A tryptophan on a helix, beside a patch of valine and methionine on neighboring strands, marks this site on the tRNA (guanine(46)-N(7))-methyltransferase of an Actinomycetes bacterium. The binder is an antibody Fv. Every structure here is a prediction, and every outcome is calculated from those predictions rather than measured.

Target: MAVASLDEVWIFFPDPWPKQREQSRRLLRPEVVAQLAEVLKPGGCIRLATDIEDYWRKSADIIASSGFFAAPTVGRPEWRIETVFEKRGNAAGLPAVDMSFERL

Starting Fv: VH: EVKLVESGGGLVQPGGSLRLACATSGFTNDFVYMSWVRQPPGKALEWLGFILLLSPDGTTEYSASVKGRFTISRDNSQSSLYLQMNTLRAEDSATYYCARQDLRKNSHFDYWGQGTLVTVSA VL: DIVMTQSPSSLAVSAGEKVTMNCKSSQSLYRKLKKANYLAWYQQKPGQSPKLLIYWASTRESGVPDRFTGSGSGTDFALTISSVQAEDLAVYYCKQSVYKSTFGGGTKLEIK

This is the structural model for those sequences.
């Protein structure tokens, strides 16, 4: 994969496939974050959206500890449209969290 | 009402250790970095490091001036932050502040504690 | 690390005068994601903790008088006080917060 070839990487509502109970174990490992940092242009970003709290907490930790990304920005961008599942989750007290991490 | 209170400052000999605490209250979300900042008497502010509170493991970073000697940590309740200072030197004499950086808003230090004085002298 | 340089180191003016102090960073503080410069100004009055005045280079924090104006972009920034008042006696610091934070050396403002 070419170095510094991508502008953005999007991880929106990663599928909670029933293959494994602890989804945080499978998604963002330090080696994956290092690979993303390699292929992202400086000024590019990772955009994360999920309603799974353990997932976004652990993902934020792994991305922040890599040293390749600026402080995360928290909040849903205007262009990311709220889904029907998100609306139902909000009503049930399980809101989604959006985070964006700029490649340094 | 956000409130930050530093404690644990005092007089210590060179080569010694000291542990500062920052008691936090008035905010319940985890979307913050908490930083330690020091100021020697009559000198400029110096950022020392941060801890990311939303992370269960508490990702930290440090300035080059203190890396390897100072450690930022928090208790499991997330109501207190600590600065462990080892191998203290005379140039570490300063007022030490904790400060909050809200990731949802401006990502700048919007709240500061009153500071706690550390004096390192023989 | 990003080095922050402030000038002048000190100045003294009469009340009512306009002052401008400068802050230069060793790297651009503009960030594409936020479309903003990660530069803040802090005021520290004698014996007090620092207080946030300006963030994102030009946005005033709530409660900050409109005589305080932040300007600049990229690597060159300024804080202007349009009509200095006696209570503005302080040291003013700029700070970048791209990842690790760094402060400038400060500009001491005295009122004659």

Numbering runs sequentially along each chain. Binder residues are labeled VH or VL, and unlabeled residues belong to the target. Each variant is compared with the template, the best design so far.

## Variant 1

The change is VL V98T, in CDR-L3, where valine only grazes Ala70, Ala71 and Leu104. The variant scores level with the template and is not kept. Threonine forms a backbone-to-backbone hydrogen bond with Ala71, a bond that needs no particular side chain.

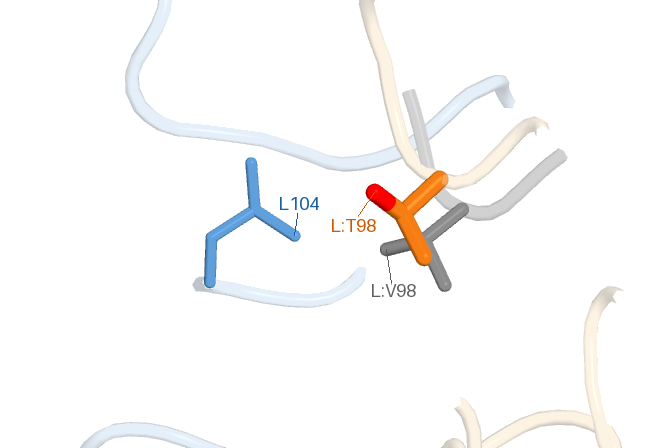
VL V98T near Leu104, with the old side chain gray, the new one orange and the target blue. In every panel, a dashed line is a polar contact in that particular model; the text counts only contacts that most of the models share.

## Variant 2

In VH F31S+G58Y+L103N+R104K, VH Phe31 starts against Trp56, Val74, Val97 and Met99. VH Gly58 brushes Asp61, while VH Leu103 and Arg104 rest on Pro72 and Val74, respectively. The variant scores far below the template, with no reliable placement. Stripping hydrophobic bulk from VH 31 and 103 is a plausible cause.

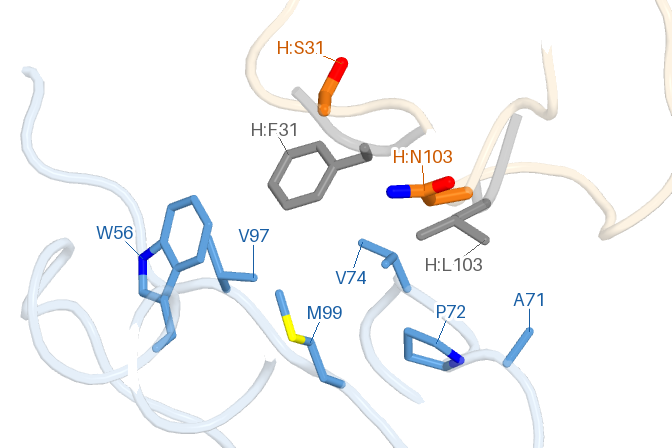
VH F31S+L103N laid onto the template's pose, near Trp56, Pro72, Val74 and Met99.

## Variant 3

Next comes VH Y33F+L54I+S55Y with VL R31Y. VH Tyr33 covers Ala71 and Pro72, VH Leu54 touches Met99 and makes a backbone hydrogen bond to Arg57, VH Ser55 hydrogen-bonds to Asp61, and VL Arg31 meets Glu102. The calculation strongly disfavors the set and leaves its pose uncertain. Tyrosines may be poor substitutes beside these two target acids.

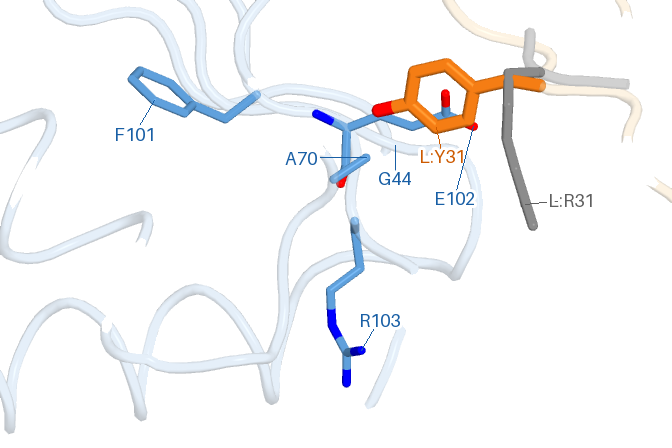
VL R31Y laid onto the template's pose, near Phe101, Glu102 and Arg103.

## Variant 4

VH Y33W+D57Y joins VL R31T+Y99S. VH Tyr33 lies on Ala71 and Pro72, VH Asp57 skims Asp61, VL Arg31 contacts Glu102, and VL Tyr99 hydrogen-bonds to the Ala64 backbone. This scores far below the template, without a dependable complex. The shorter VL side chains may fail to reach their partners.

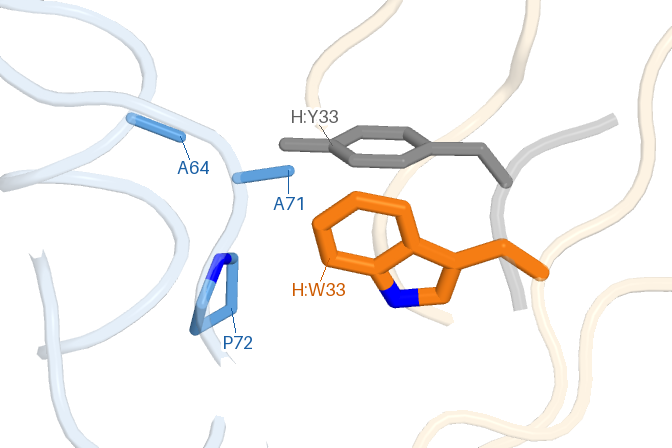
VH Y33W beside Ala64, Ala71 and Pro72.

## Variant 5

VH D57N+L103Y with VL R31S+V98I alters light contacts at VH Asp57 and VL Val98, along with VH Leu103 on Pro72 and VL Arg31 on Glu102. It is heavily disfavored, and its docking is unresolved. Crowding at Pro72 or losing the positive charge near Glu102 could be responsible.

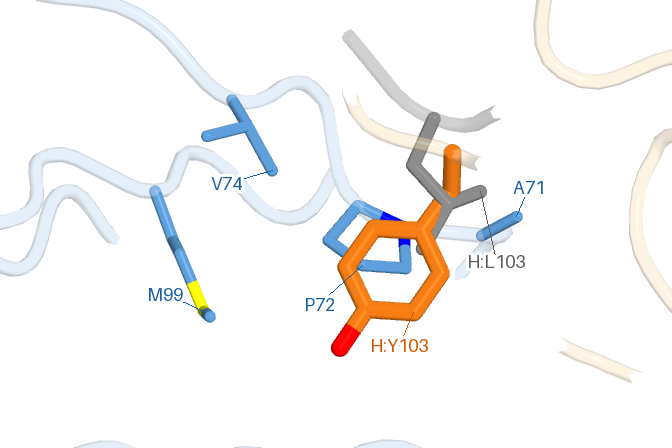
VH L103Y near Pro72, Val74 and Met99.

## Variant 6

Here VH L52N+S55N+D57A accompanies VL L33G. VH Leu52 grazes Ala60 and Ala64, VH Ser55 and Asp57 face Asp61, and VL Leu33 lies across Cys45, Ser100 and Glu102. The result falls far below the template, with no trustworthy pose. Glycine would leave that strand surface uncovered and loosen CDR-L1.

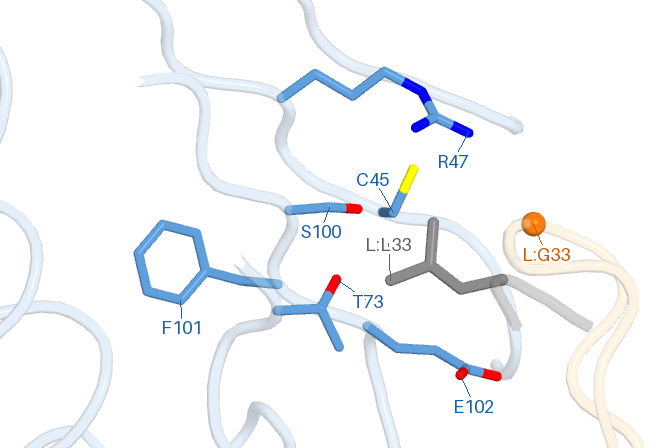
VL L33G opposite Cys45, Ser100 and Glu102.

## Variant 7

The changes are VH D30E+D57Y+T59V and VL L33Y. VH Asp30 forms a salt bridge with Arg57, VH Asp57 is near Asp61, and VH Thr59 hydrogen-bonds to Asp61 and touches Ser65. VL Leu33 covers the strands around Cys45. The calculation strongly disfavors the variant and cannot place it reliably. Valine lacks threonine's hydroxyl, and tyrosine may fit the leucine's space poorly.

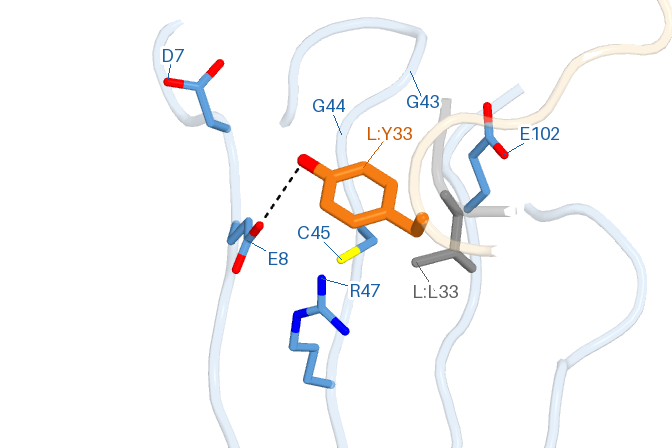
VL L33Y near Cys45, Arg47 and Glu102.

## Variant 8

VH R104D+K105E+N106D with VL S97D adds acids to both CDR3 loops. Of the original residues, only VH Arg104 has a steady contact, with Val74. The variant scores below the template, and its pose is uncertain. Losing arginine's long aliphatic stem, or clustering so much negative charge, may be the cost.

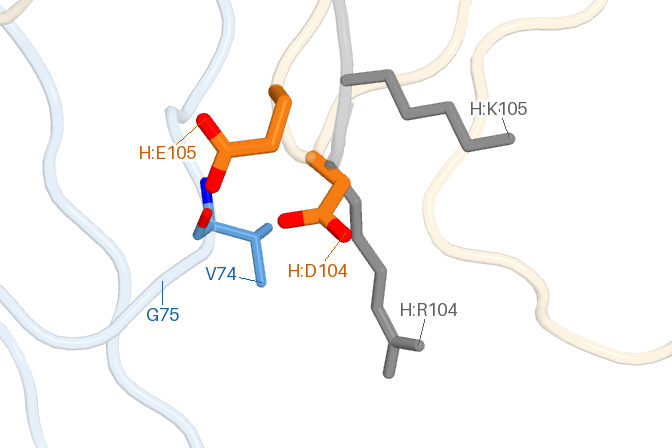
VH R104D+K105E near Val74 and Gly75.

## Variant 9

VH K105E is now made alone, at a lysine with no lasting target contact. It scores above the template and replaces it. Glutamate makes no steady contact either, so the interface offers no direct explanation. The previous loss evidently involved the accompanying changes.

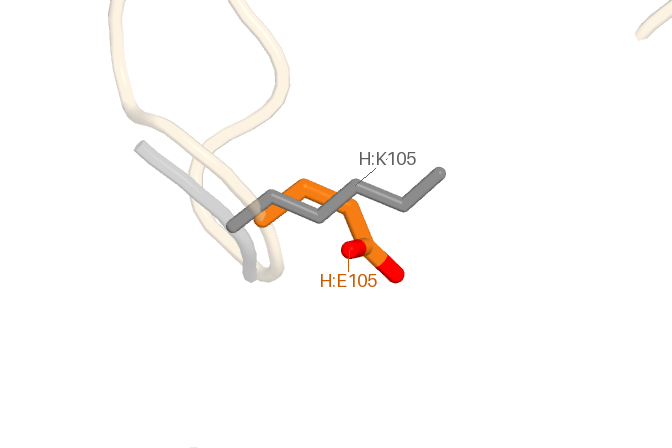
VH K105E, with no target residue close enough to draw.

## Variant 10

VH Y33E+L54P is paired with VL L33I+V98I. In the new template, VH Tyr33 covers Ala71 and Pro72, and VH Leu54 touches Arg57, Ala60 and Met99. VL Leu33 contacts Cys45, Ser100 and Glu102, and VL Val98 shares a backbone hydrogen bond with Ala71.

The calculation disfavors the combination. VH Glu33 merely brushes Ala71, and VH Pro54 keeps the Arg57 backbone bond but leaves Ala60 and Met99. VL Ile33 loses Glu102, while VL Ile98 and Tyr99 lose their hydrogen bonds. These losses probably outweigh gains elsewhere, such as a bond from VH Asn106 to Thr73.

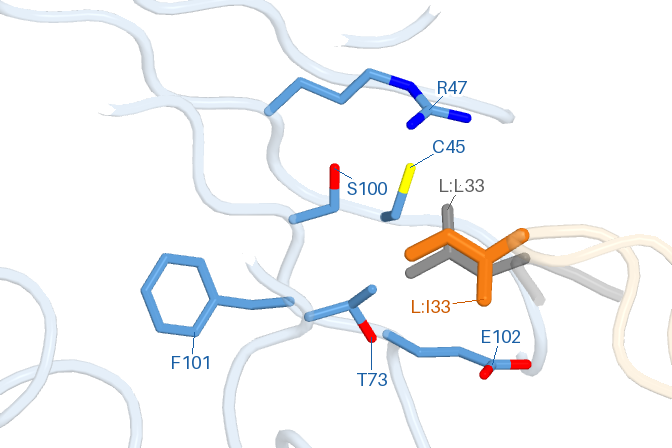
VL L33I beside Cys45, Ser100 and Glu102.

## Variant 11

In VH D30Y+L54Y+L103W with VL K34L, the original partners are Arg57 for VH Asp30; Arg57, Ala60 and Met99 for VH Leu54; Pro72 and Val74 for VH Leu103; and Thr73 for VL Lys34. It scores far below the template, with no settled pose. The Arg57 salt bridge cannot survive, and the added rings may crowd the interface.

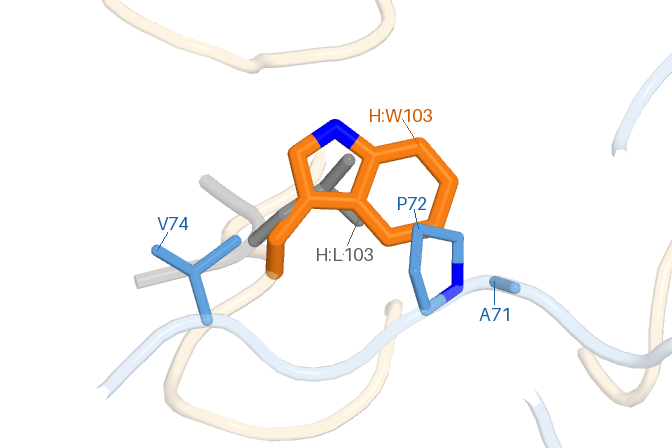
VH L103W near Ala71, Pro72 and Val74.

## Variant 12

VH P56S+T59H comes with VL R31Y+Y99D. VH Pro56 skims Arg57, VH Thr59 and VL Tyr99 hydrogen-bond to Asp61 and the Ala64 backbone, respectively, and VL Arg31 now forms a salt bridge with Glu102. The variant is strongly disfavored, its placement doubtful. Disturbing several polar anchors together is a likely reason.

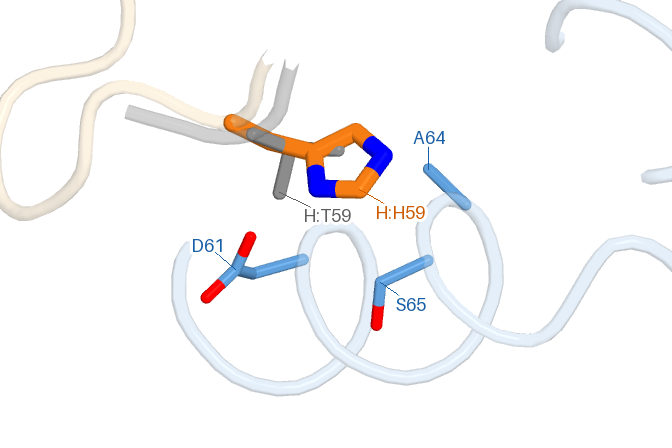
VH T59H laid onto the template's pose, near Asp61, Ala64 and Ser65.

## Variant 13

VH S55Y+P56Q+L103F with VL Y99E replaces the residues touching, in order, Asp61, Arg57, Pro72 with Val74, and Ala64 with Ala70. It lands far below the template, and no convincing complex emerges. Tyrosine may be too large for VH 55, and glutamate cannot normally donate a hydrogen bond as VL Tyr99 can.

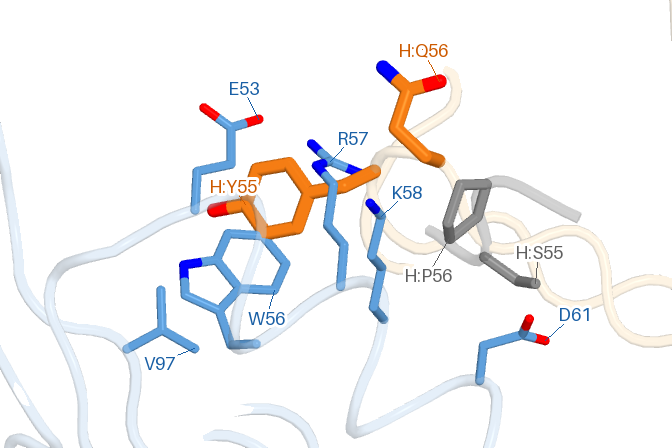
VH S55Y+P56Q laid onto the template's pose, near Trp56, Arg57 and Asp61.

## Variant 14

The set is VH N29D+L52R with VL N37D+V98T. Neither asparagine has a steady target contact, VH Leu52 grazes Ala64, and VL Val98 has its backbone bond to Ala71. The calculation favors this variant, which becomes the template.

VH Arg52 hydrogen-bonds to the Ala64 backbone and lies against Ala64 and Ser65, and VH Thr59 gains packing on Asp61. The new aspartates make no steady contact, VL Thr98 only brushes Ala70 and Ala71, and VL Tyr99 leaves Ala70. Arginine's reach to the helix backbone is a plausible benefit, though no variant isolates it.

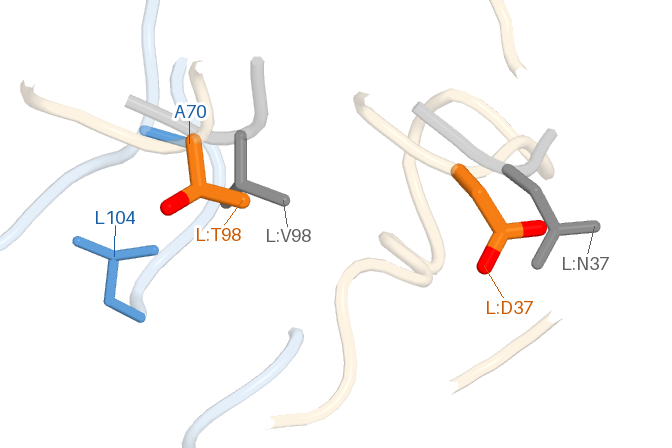
VL V98T+N37D, with Ala70 and Leu104 of the target.

## Variant 15

In VH D30R+Y33K+L54F+S55N, VH Asp30 starts paired with Arg57 and VH Tyr33 on Ala71. VH Leu54 touches Arg57 and Ala60, and VH Ser55 contacts Arg57 and Asp61. The variant scores far below the template.

VH Arg30 reaches Glu53 and Trp56 but sits near the like-charged Arg57, which now pairs with VH Asp29. VH Lys33 makes no steady contact, and VH Phe31 loses Met99. VH Phe54 meets Trp56 and Ala60, while VH Asn55 keeps the Asp61 bond. Charge repulsion and lost hydrophobic contact probably dominate.

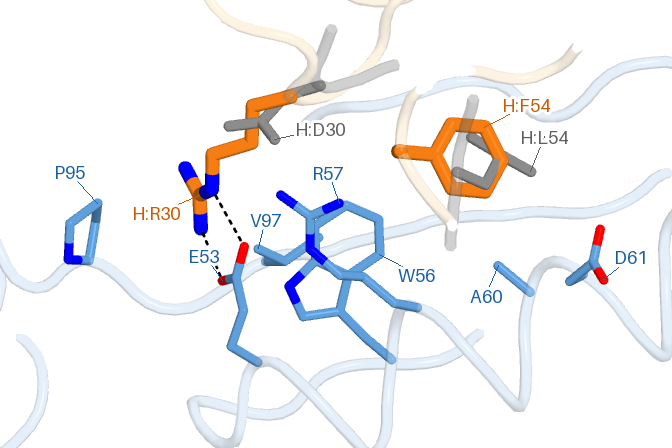
VH L54F+D30R near Glu53, Trp56, Arg57 and Ala60.

## Variant 16

VH L54F+H108Q is combined with VL Y30F+A36V. Only VH Leu54 has steady target contacts, touching Ala60 and making its backbone bond to Arg57. This variant scores above the template and is kept.

VH Phe54 retains that bond and nestles among Trp56, Ala60, Asp61, Pro72 and Met99, while VH Asp30 gains contact with Trp56. The other new residues stay off the target. Fuller packing by the ring is the likeliest explanation, but it is not tested alone, and the same change cannot rescue variant 15.

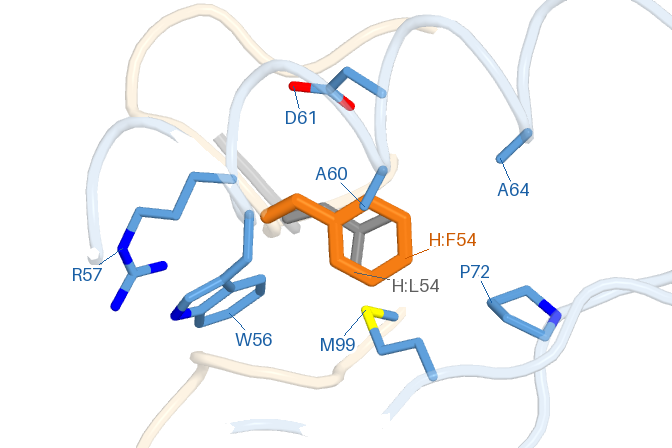
VH L54F among Trp56, Ala60, Asp61, Pro72 and Met99.

## The resulting design

Variant 16 is the best overall, carrying VH N29D+L52R+L54F+K105E+H108Q and VL Y30F+A36V+N37D+V98T. It scores far above the starting Fv, with a confidently predicted interface.

Final Fv: VH: EVKLVESGGGLVQPGGSLRLACATSGFTDDFVYMSWVRQPPGKALEWLGFIRLFSPDGTTEYSASVKGRFTISRDNSQSSLYLQMNTLRAEDSATYYCARQDLRENSQFDYWGQGTLVTVSA VL: DIVMTQSPSSLAVSAGEKVTMNCKSSQSLFRKLKKVDYLAWYQQKPGQSPKLLIYWASTRESGVPDRFTGSGSGTDFALTISSVQAEDLAVYYCKQSTYKSTFGGGTKLEIK

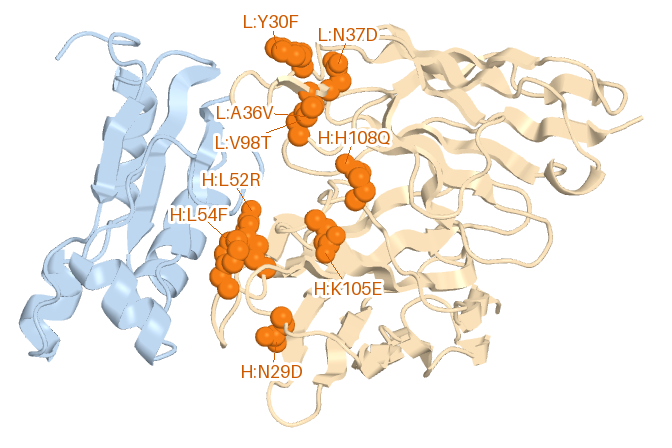
The final complex, with the target pale blue, the binder pale orange and side chains differing from the start as orange spheres.

## What the target wants

The predictions favor hydrophobic cover of the surface formed by Trp56, Pro72, Val74, Val97 and Met99, supplied by phenylalanines at VH 31 and 54, leucine at VH 103 and the stem of VH Arg104. Leucine at VL 33 suits the strands at Cys45 and Ser100.

Around this core, they favor matched polar partners: an acid at VH 30 for Arg57, a base at VL 31 for Glu102, and small hydroxyl side chains at VH 55 and 59 for Asp61. Long donors, VH Arg52 and VL Tyr99, reach the Ala64 backbone.

The calculation disfavors variants that put positive charge at VH 30, shrink the hydrophobic anchors, replace VH Tyr33, place rings at VH 55 or 103, or crowd acids into the CDR3 loops. These warnings come from combined changes, so each is tentative for any single position.